Mutating a nanobody against a SLAP domain-containing protein

The target is a SLAP domain-containing protein from Bacilli: MTQTLQFEAAWDKTIANKDREKIKQEFIRVKENLSKEEKIQFTTLGHAINHKGELLVTVLVHNTSNSDFTFHHDTIQYHANGELIAGHIFTIPRLVIEKETSIPWTFIFPKQQILKKEIPSNGVILINKTSISGGFPSSTTDR

The starting nanobody, numbered sequentially along its chain rather than by an antibody scheme: DVQLVESGGGLVQPGGSLRLSCAASESIFSIKLMAWYRQGPGEQRELVAVIFPGDETGYADSVKGRFTISRDNAKNMVYLLMSNLRPEDTAVYYCNRNNEDPWGQGTQVTVSS

Predicted complex (target, then binder):
Amino acid sequence: MTQTLQFEAAWDKTIANKDREKIKQEFIRVKENLSKEEKIQFTTLGHAINHKGELLVTVLVHNTSNSDFTFHHDTIQYHANGELIAGHIFTIPRLVIEKETSIPWTFIFPKQQILKKEIPSNGVILINKTSISGGFPSSTTDR
Amino acid sequence: DVQLVESGGGLVQPGGSLRLSCAASESIFSIKLMAWYRQGPGEQRELVAVIFPGDETGYADSVKGRFTISRDNAKNMVYLLMSNLRPEDTAVYYCNRNNEDPWGQGTQVTVSS
């Protein structure tokens, strides 16, 4: 497996050692089962609501492709118990996820983008979800 | 920039129905999500319903089962069909792409006996 774990610079400076080790163990646990068919995948690490009512969803972002990835007008959804909890369009130019690299990140959904008052555990992040089952665009948008 | 024009609001009795419309200045094909928000008197704007490019939808608990978001690609329109309206649904309703500027003028919905 060539997948590596990195930390974005600000994360790297501020993360507690306990949390860093926990993320490392989660990466080791999942890296052998990452799909080669999906370029960007997510492993949920947790969620929280801050004092502003914003939903913070912390994930490992897995770039299993052979090119760098940056979020640019990407639609991100958080689903739990079969329900859509929140959706938002993200552009994150400071986060460049190198090829074959996993990196922790927190998506912050504004209060006005949250549909549910109760937020179950074990939610998942989906990117650019479509209704087309089994179909993927043959042309890539990895540039 | 996308320009958005809301219409279809009005005064209705409790239990009544309205259909709101949102005309977008750009092709809806270029929009990754569209949503309806509402703002009642003295309240913060809140999300009511969302629709994604694949026609998956989501609803706030307060309106689920009563409101339906939809779109018509041929007409470049997004709709909110509101049924079984209650006084607490009284608000100015806005459509928006991602809770970002620019906002339209909104359309007033008033539910009163």

All structures and binding outcomes here are computational predictions, and none comes from an assay.

The first mutant combines G58A in the nanobody's CDR2 with N99S in CDR3. The predicted verdict on the pair is reduced binding. In the starting design, G58 grazes the target's L84 and L115, and N99 rests against its Q112 and Q113. The mutant has no reliably placed complex, and the two effects cannot be separated. The starting design stays.

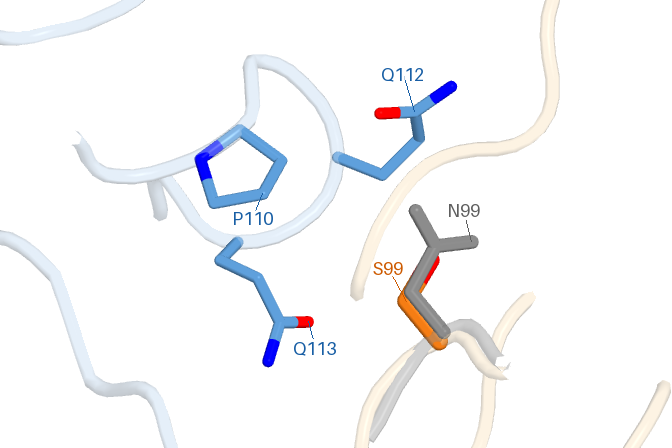
N99S beside target P110, Q112 and Q113, with the old side chain gray, the new one orange and the target's residues blue, as in all close-ups. Here and below, any dashes link polar atoms that lie close in one sampled model; the text follows the consensus of the predictions, so the two can differ.

For Y59W, in CDR2, the model expects binding to fall. Y59 hydrogen-bonds to the target's K116 through its backbone. Tryptophan could offer the same bond, yet no dependable binding arrangement emerges, perhaps because its larger ring is hard to accommodate. The mutation is dropped.

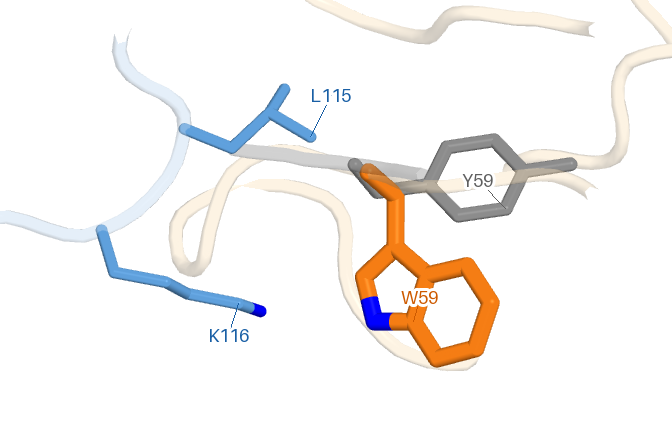
Y59W with target L115 and K116.

In our computational screen, F52L in CDR2 is predicted to strengthen binding. F52 lies against the target's T75, Q77 and L84, and the smaller leucine keeps Q77 and L84. Nanobody L33 now reaches target T75 and G87, and nanobody V50 meets L84, although E56 loses its hydrogen bond to target Q77. The added packing by these neighbors may outweigh that loss. This becomes the best design so far.

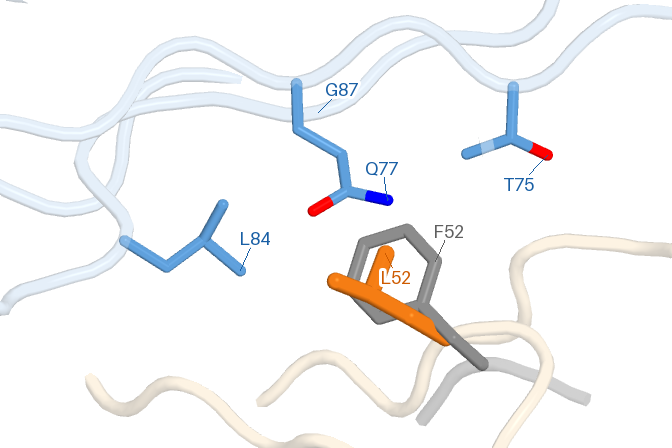
F52L with target T75, Q77, L84 and G87.

Next come I31P in CDR1 and L52D in CDR2. The computed verdict is sharply reduced binding, with no trustworthy pose. I31 has no lasting target contact, while L52 sits against target Q77 and L84. Aspartate would put a charge beside a hydrophobic side chain, and proline could distort CDR1, so either may be responsible. Neither is kept.

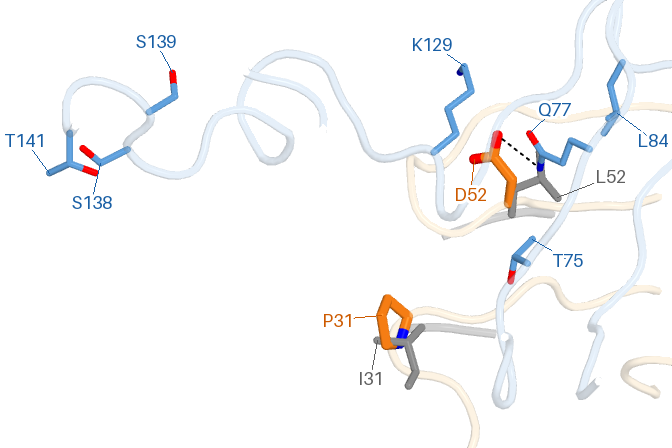
L52D and I31P with target residues including T75, Q77, L84 and K129.

For P53D, in CDR2, the model expects binding to rise. Proline leans on target T75, whereas aspartate only brushes K129 and T130. Elsewhere, nanobody E56 gains a hydrogen bond to target H79 and N98 one to Q113, while R97 leaves target I89. With so little direct contact, the benefit may come from freeing the loop of proline's constraint. P53D joins F52L in the best design so far.

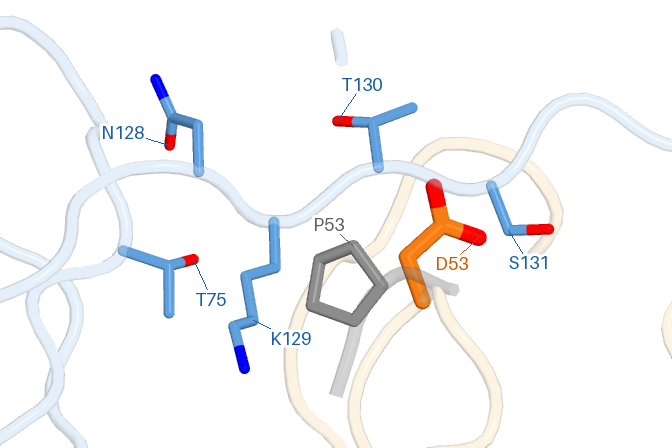
P53D with target T75, N128, K129, T130 and S131.

Y59H is predicted to leave binding about unchanged. Histidine preserves the backbone hydrogen bond to target K116, as expected of a bond that does not use the side chain. The nanobody's framework residue L47 also meets target Q112, to no clear advantage. Y59 stays.

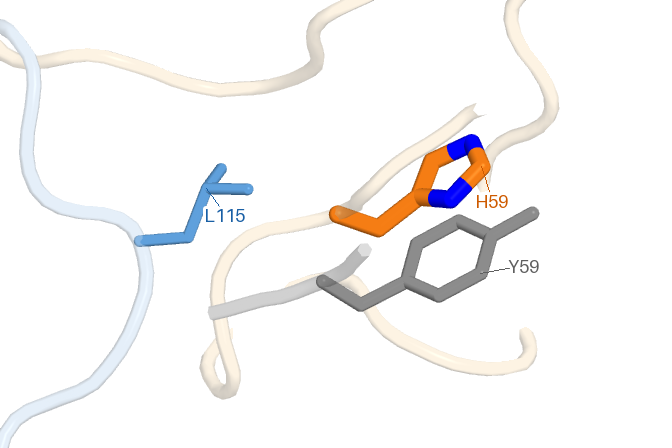
Y59H beside target L115.

The predicted verdict on G54T, in CDR2, is reduced binding. Glycine just skims target S131, while threonine presses against K129 and T130. Nanobody K32 gains a hydrogen bond to the backbone of target H73, and L47 meets Q112, but L33 loses target T75 and L52 loses L84. The branched side chain may make its contacts at the expense of more useful packing nearby. It is not carried forward.

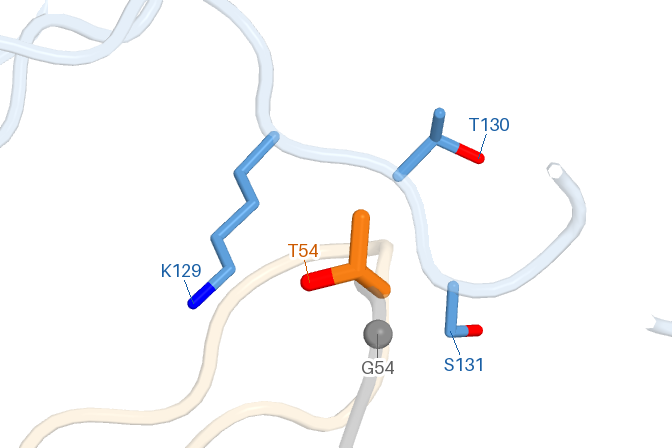
G54T with target K129, T130 and S131.

For G58P, the model expects binding to fall steeply. The glycine's faint contact with target L84 and L115 gives way to a complex that cannot be placed with confidence. Proline adds bulk, restricts the backbone and removes an amide hydrogen, any of which could disturb this end of CDR2. G58 stays.

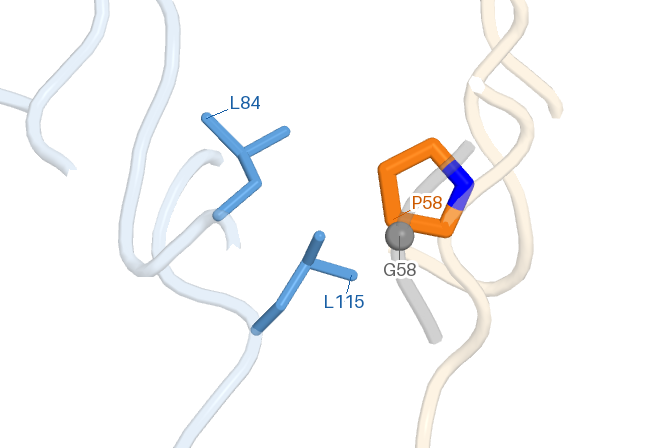
G58P with target L84 and L115.

In the screen, Y59L is predicted to leave binding much as it is. As with histidine, the backbone bond to target K116 survives and nanobody L47 picks up target Q112. An aromatic ring thus seems unnecessary here, although the bulkier tryptophan fares worse. The best design so far is unchanged.

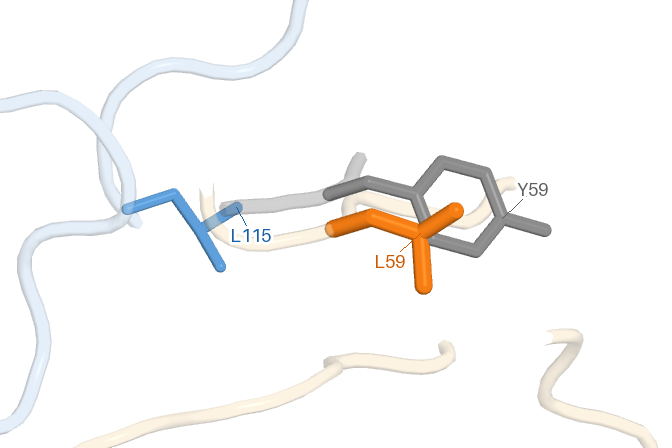
Y59L beside target L115.

The next mutant pairs L33V in CDR1 with N99G in CDR3. The computed verdict is greatly reduced binding. Valine trades leucine's contacts with target T75 and G87 for I89. Glycine replaces asparagine's packing against target Q112 and Q113 with backbone hydrogen bonds to them. Nanobody K32 gains packing and a hydrogen bond at target H73, but V50 loses L84 and N98 loses its bond to Q113. Shrinking both side chains may loosen the fit, though neither can be blamed alone. Both are dropped.

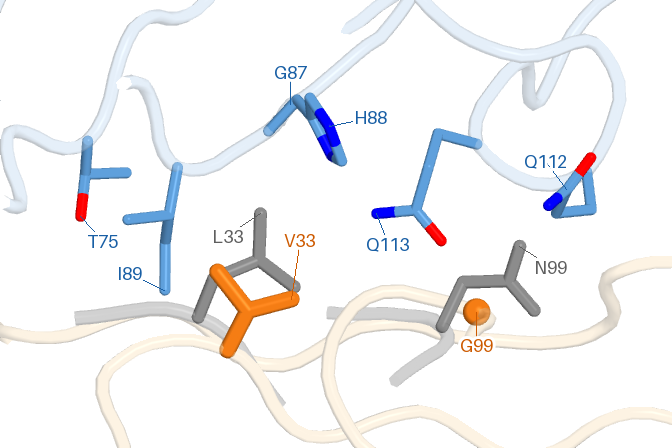
L33V and N99G with target T75, G87, H88, I89, Q112 and Q113.

For L52F, which restores the original phenylalanine, the model expects binding to rise. Where leucine reaches target Q77 and L84, the ring also covers T75 and G87. Nanobody L33 gives up those two residues and V50 gives up L84, while E56 hydrogen-bonds to target Q77 and K32 to the backbone of H73. Leucine is favored beside P53 and phenylalanine beside D53, which suggests that the neighboring residue shapes the fit. The best design so far now differs from the start only by P53D.

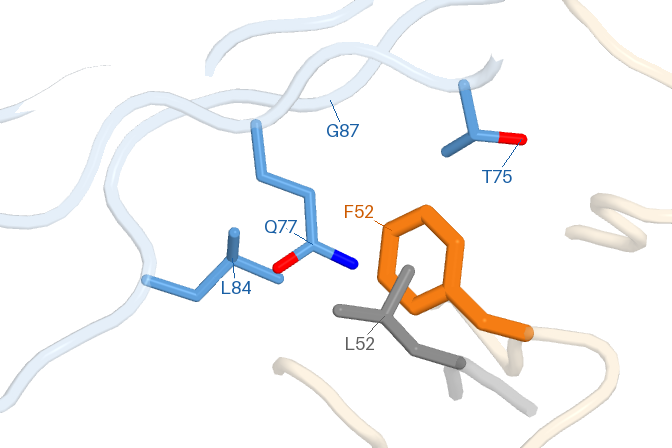
L52F with target T75, Q77, L84 and G87.

G54N is predicted to strengthen binding. In place of glycine's glancing contact with target S131, asparagine hydrogen-bonds to the backbone of K129 and lies against T130, with no losses elsewhere. Threonine reaches the same residues without that bond, so filling the space seems insufficient. Asparagine supplies a suitable donor and also tolerates backbone shapes typical of glycine. G54N is carried forward.

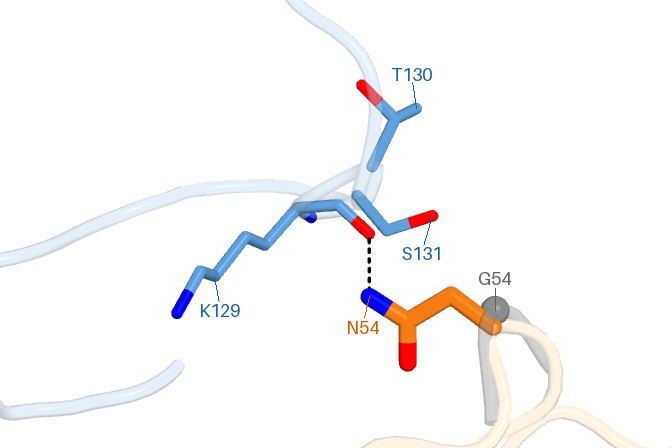
G54N with target K129, T130 and S131.

The predicted verdict on G58V is much reduced binding. Valine is chemically a reasonable partner for target L84 and L115, which glycine hardly reaches, yet no credible pose results. There may be too little room for a branched side chain, or the backbone may need glycine's freedom. G58 is retained.

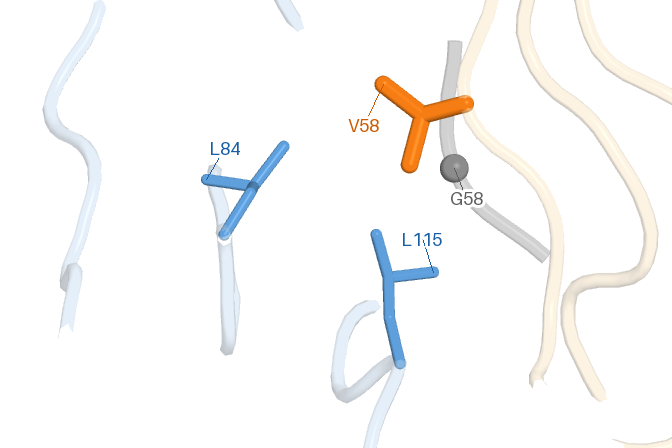
G58V with target L84 and L115.

For F29A in CDR1 together with D53I in CDR2, the model expects binding to rise. Neither position holds a steady target contact before or after, and the only gain is nanobody F52 settling against target G87, a contact that comes and goes between models. The contacts do not really explain the result, and neither mutation can take the credit alone. Both enter the best design so far.

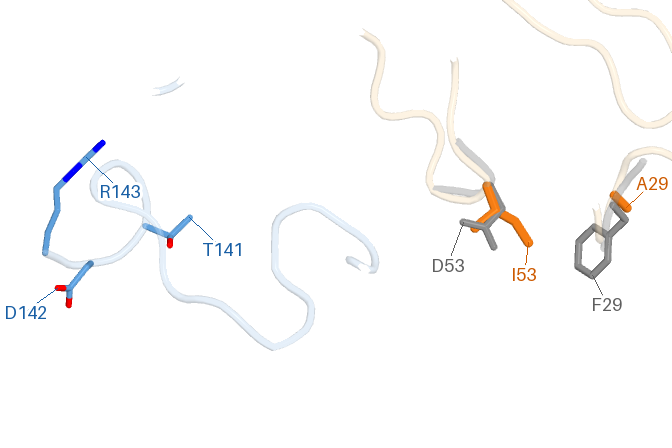
D53I and F29A with target T141, D142 and R143.

In our screen, G58N is predicted to weaken binding. Asparagine makes fuller contact with target L84 than glycine does, but nanobody L33 loses target H88, F52 loses G87, and E56 loses its hydrogen bond to Q77. A side chain here appears to push neighboring contacts out of place, which would also fit the results with proline and valine. Glycine stays.

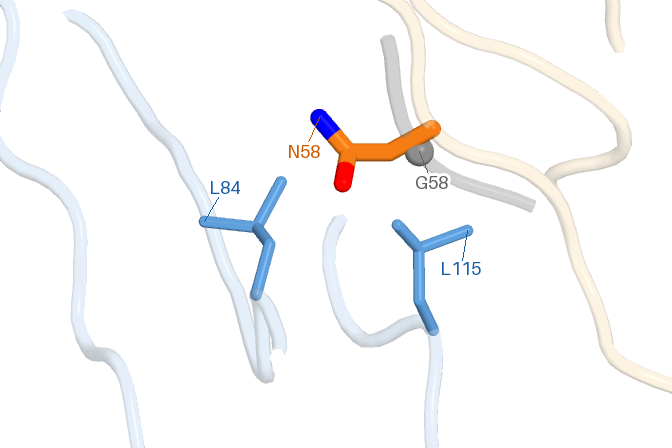
G58N with target L84 and L115.

The computed verdict on N99Y is essentially unchanged binding. N99 now touches target Q113, and tyrosine extends the contact to Q112. This CDR3 position evidently has room for a ring, but the extra surface against polar glutamines seems to add little. N99 is kept.

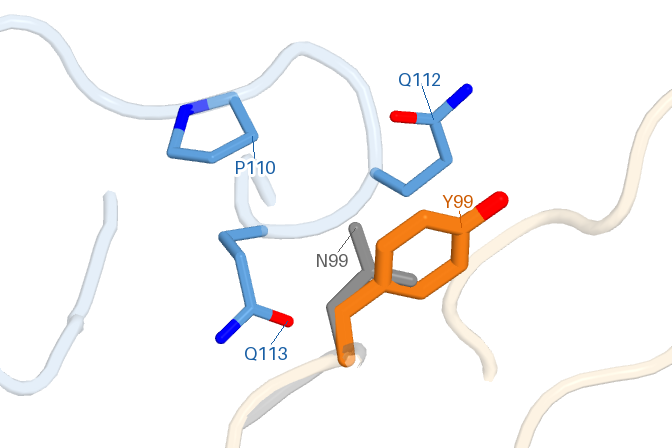
N99Y with target P110, Q112 and Q113.

For L33R, the model expects binding to drop heavily. Leucine nestles against target H88 and I89, whereas arginine hydrogen-bonds to Q113 and the backbone of G87. Nanobody K32 gains contact with I89 and N99 a bond to Q113. However, nanobody N98 loses its packing and hydrogen bond with H88, along with its bond to the backbone of I89. The long, charged side chain probably displaces N98 while giving up a hydrophobic fit. L33 stays.

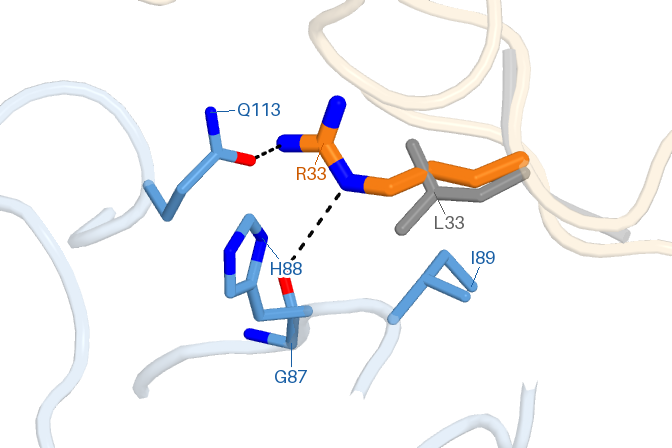
L33R with target G87, H88, I89 and Q113.

F52L combined with N99R is predicted to weaken binding greatly. Beforehand, F52 covers target T75, Q77, L84 and G87, and N99 touches Q113. Afterward there is no reliable complex to inspect. Leucine has already ranked below phenylalanine once P53 is replaced, and arginine brings positive charge toward a lysine-rich target loop, so both could contribute. Neither is adopted.

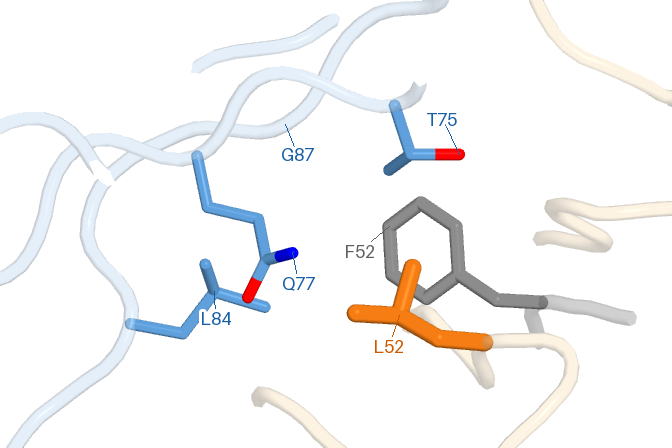
F52L with target T75, Q77, L84 and G87.

The best design overall carries F29A, P53I and G54N relative to the start. It is predicted to bind far better than the starting nanobody, with a confidently modelled interface.

Its sequence is: DVQLVESGGGLVQPGGSLRLSCAASESIASIKLMAWYRQGPGEQRELVAVIFINDETGYADSVKGRFTISRDNAKNMVYLLMSNLRPEDTAVYYCNRNNEDPWGQGTQVTVSS

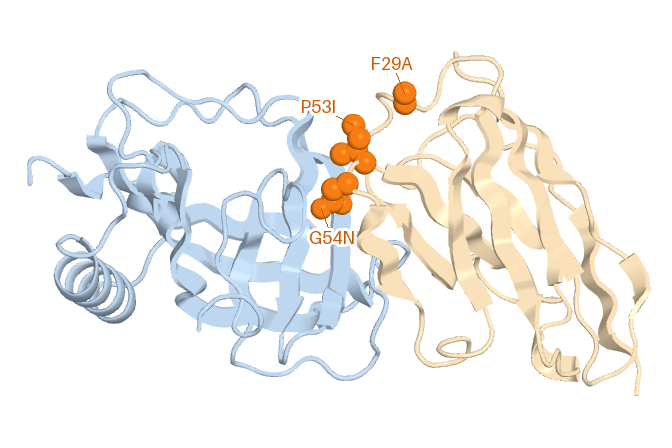
The final complex, with the target pale blue, the nanobody pale orange and the side chains that differ from the start as orange spheres.

Against this target, the predictions favor hydrophobic side chains on its strands, surrounded by well-placed polar groups. Nanobody position 52 suits a large nonpolar residue over target T75, Q77, L84 and G87, with phenylalanine preferred once P53 is gone. Position 33 suits leucine against H88 and I89, alongside N98 and its hydrogen bonds to H88, Q113 and the I89 backbone. At 54, asparagine is favored, apparently for its bond to the backbone of target K129.

Other contacts in the final model are not tested by mutation. Nanobody K32 bonds to the backbone of target H73, and E56 bonds to Q77 and forms a salt bridge with K129. In the framework, Y37 and L47 cover target Q112, Q113 and L115, while D61 and K64 pair with the oppositely charged K116 and E83.

The predictions tolerate histidine or leucine at nanobody position 59 and tyrosine at 99. They disfavor every tested replacement of G58, tryptophan at 59, threonine at 54 and arginine at 33. Aspartate at 52, proline at 31, valine at 33, and serine, glycine or arginine at 99 are suspect, but appear only in double mutants. Overall, the predictions favor a new contact that leaves its neighbors' packing and hydrogen bonds intact.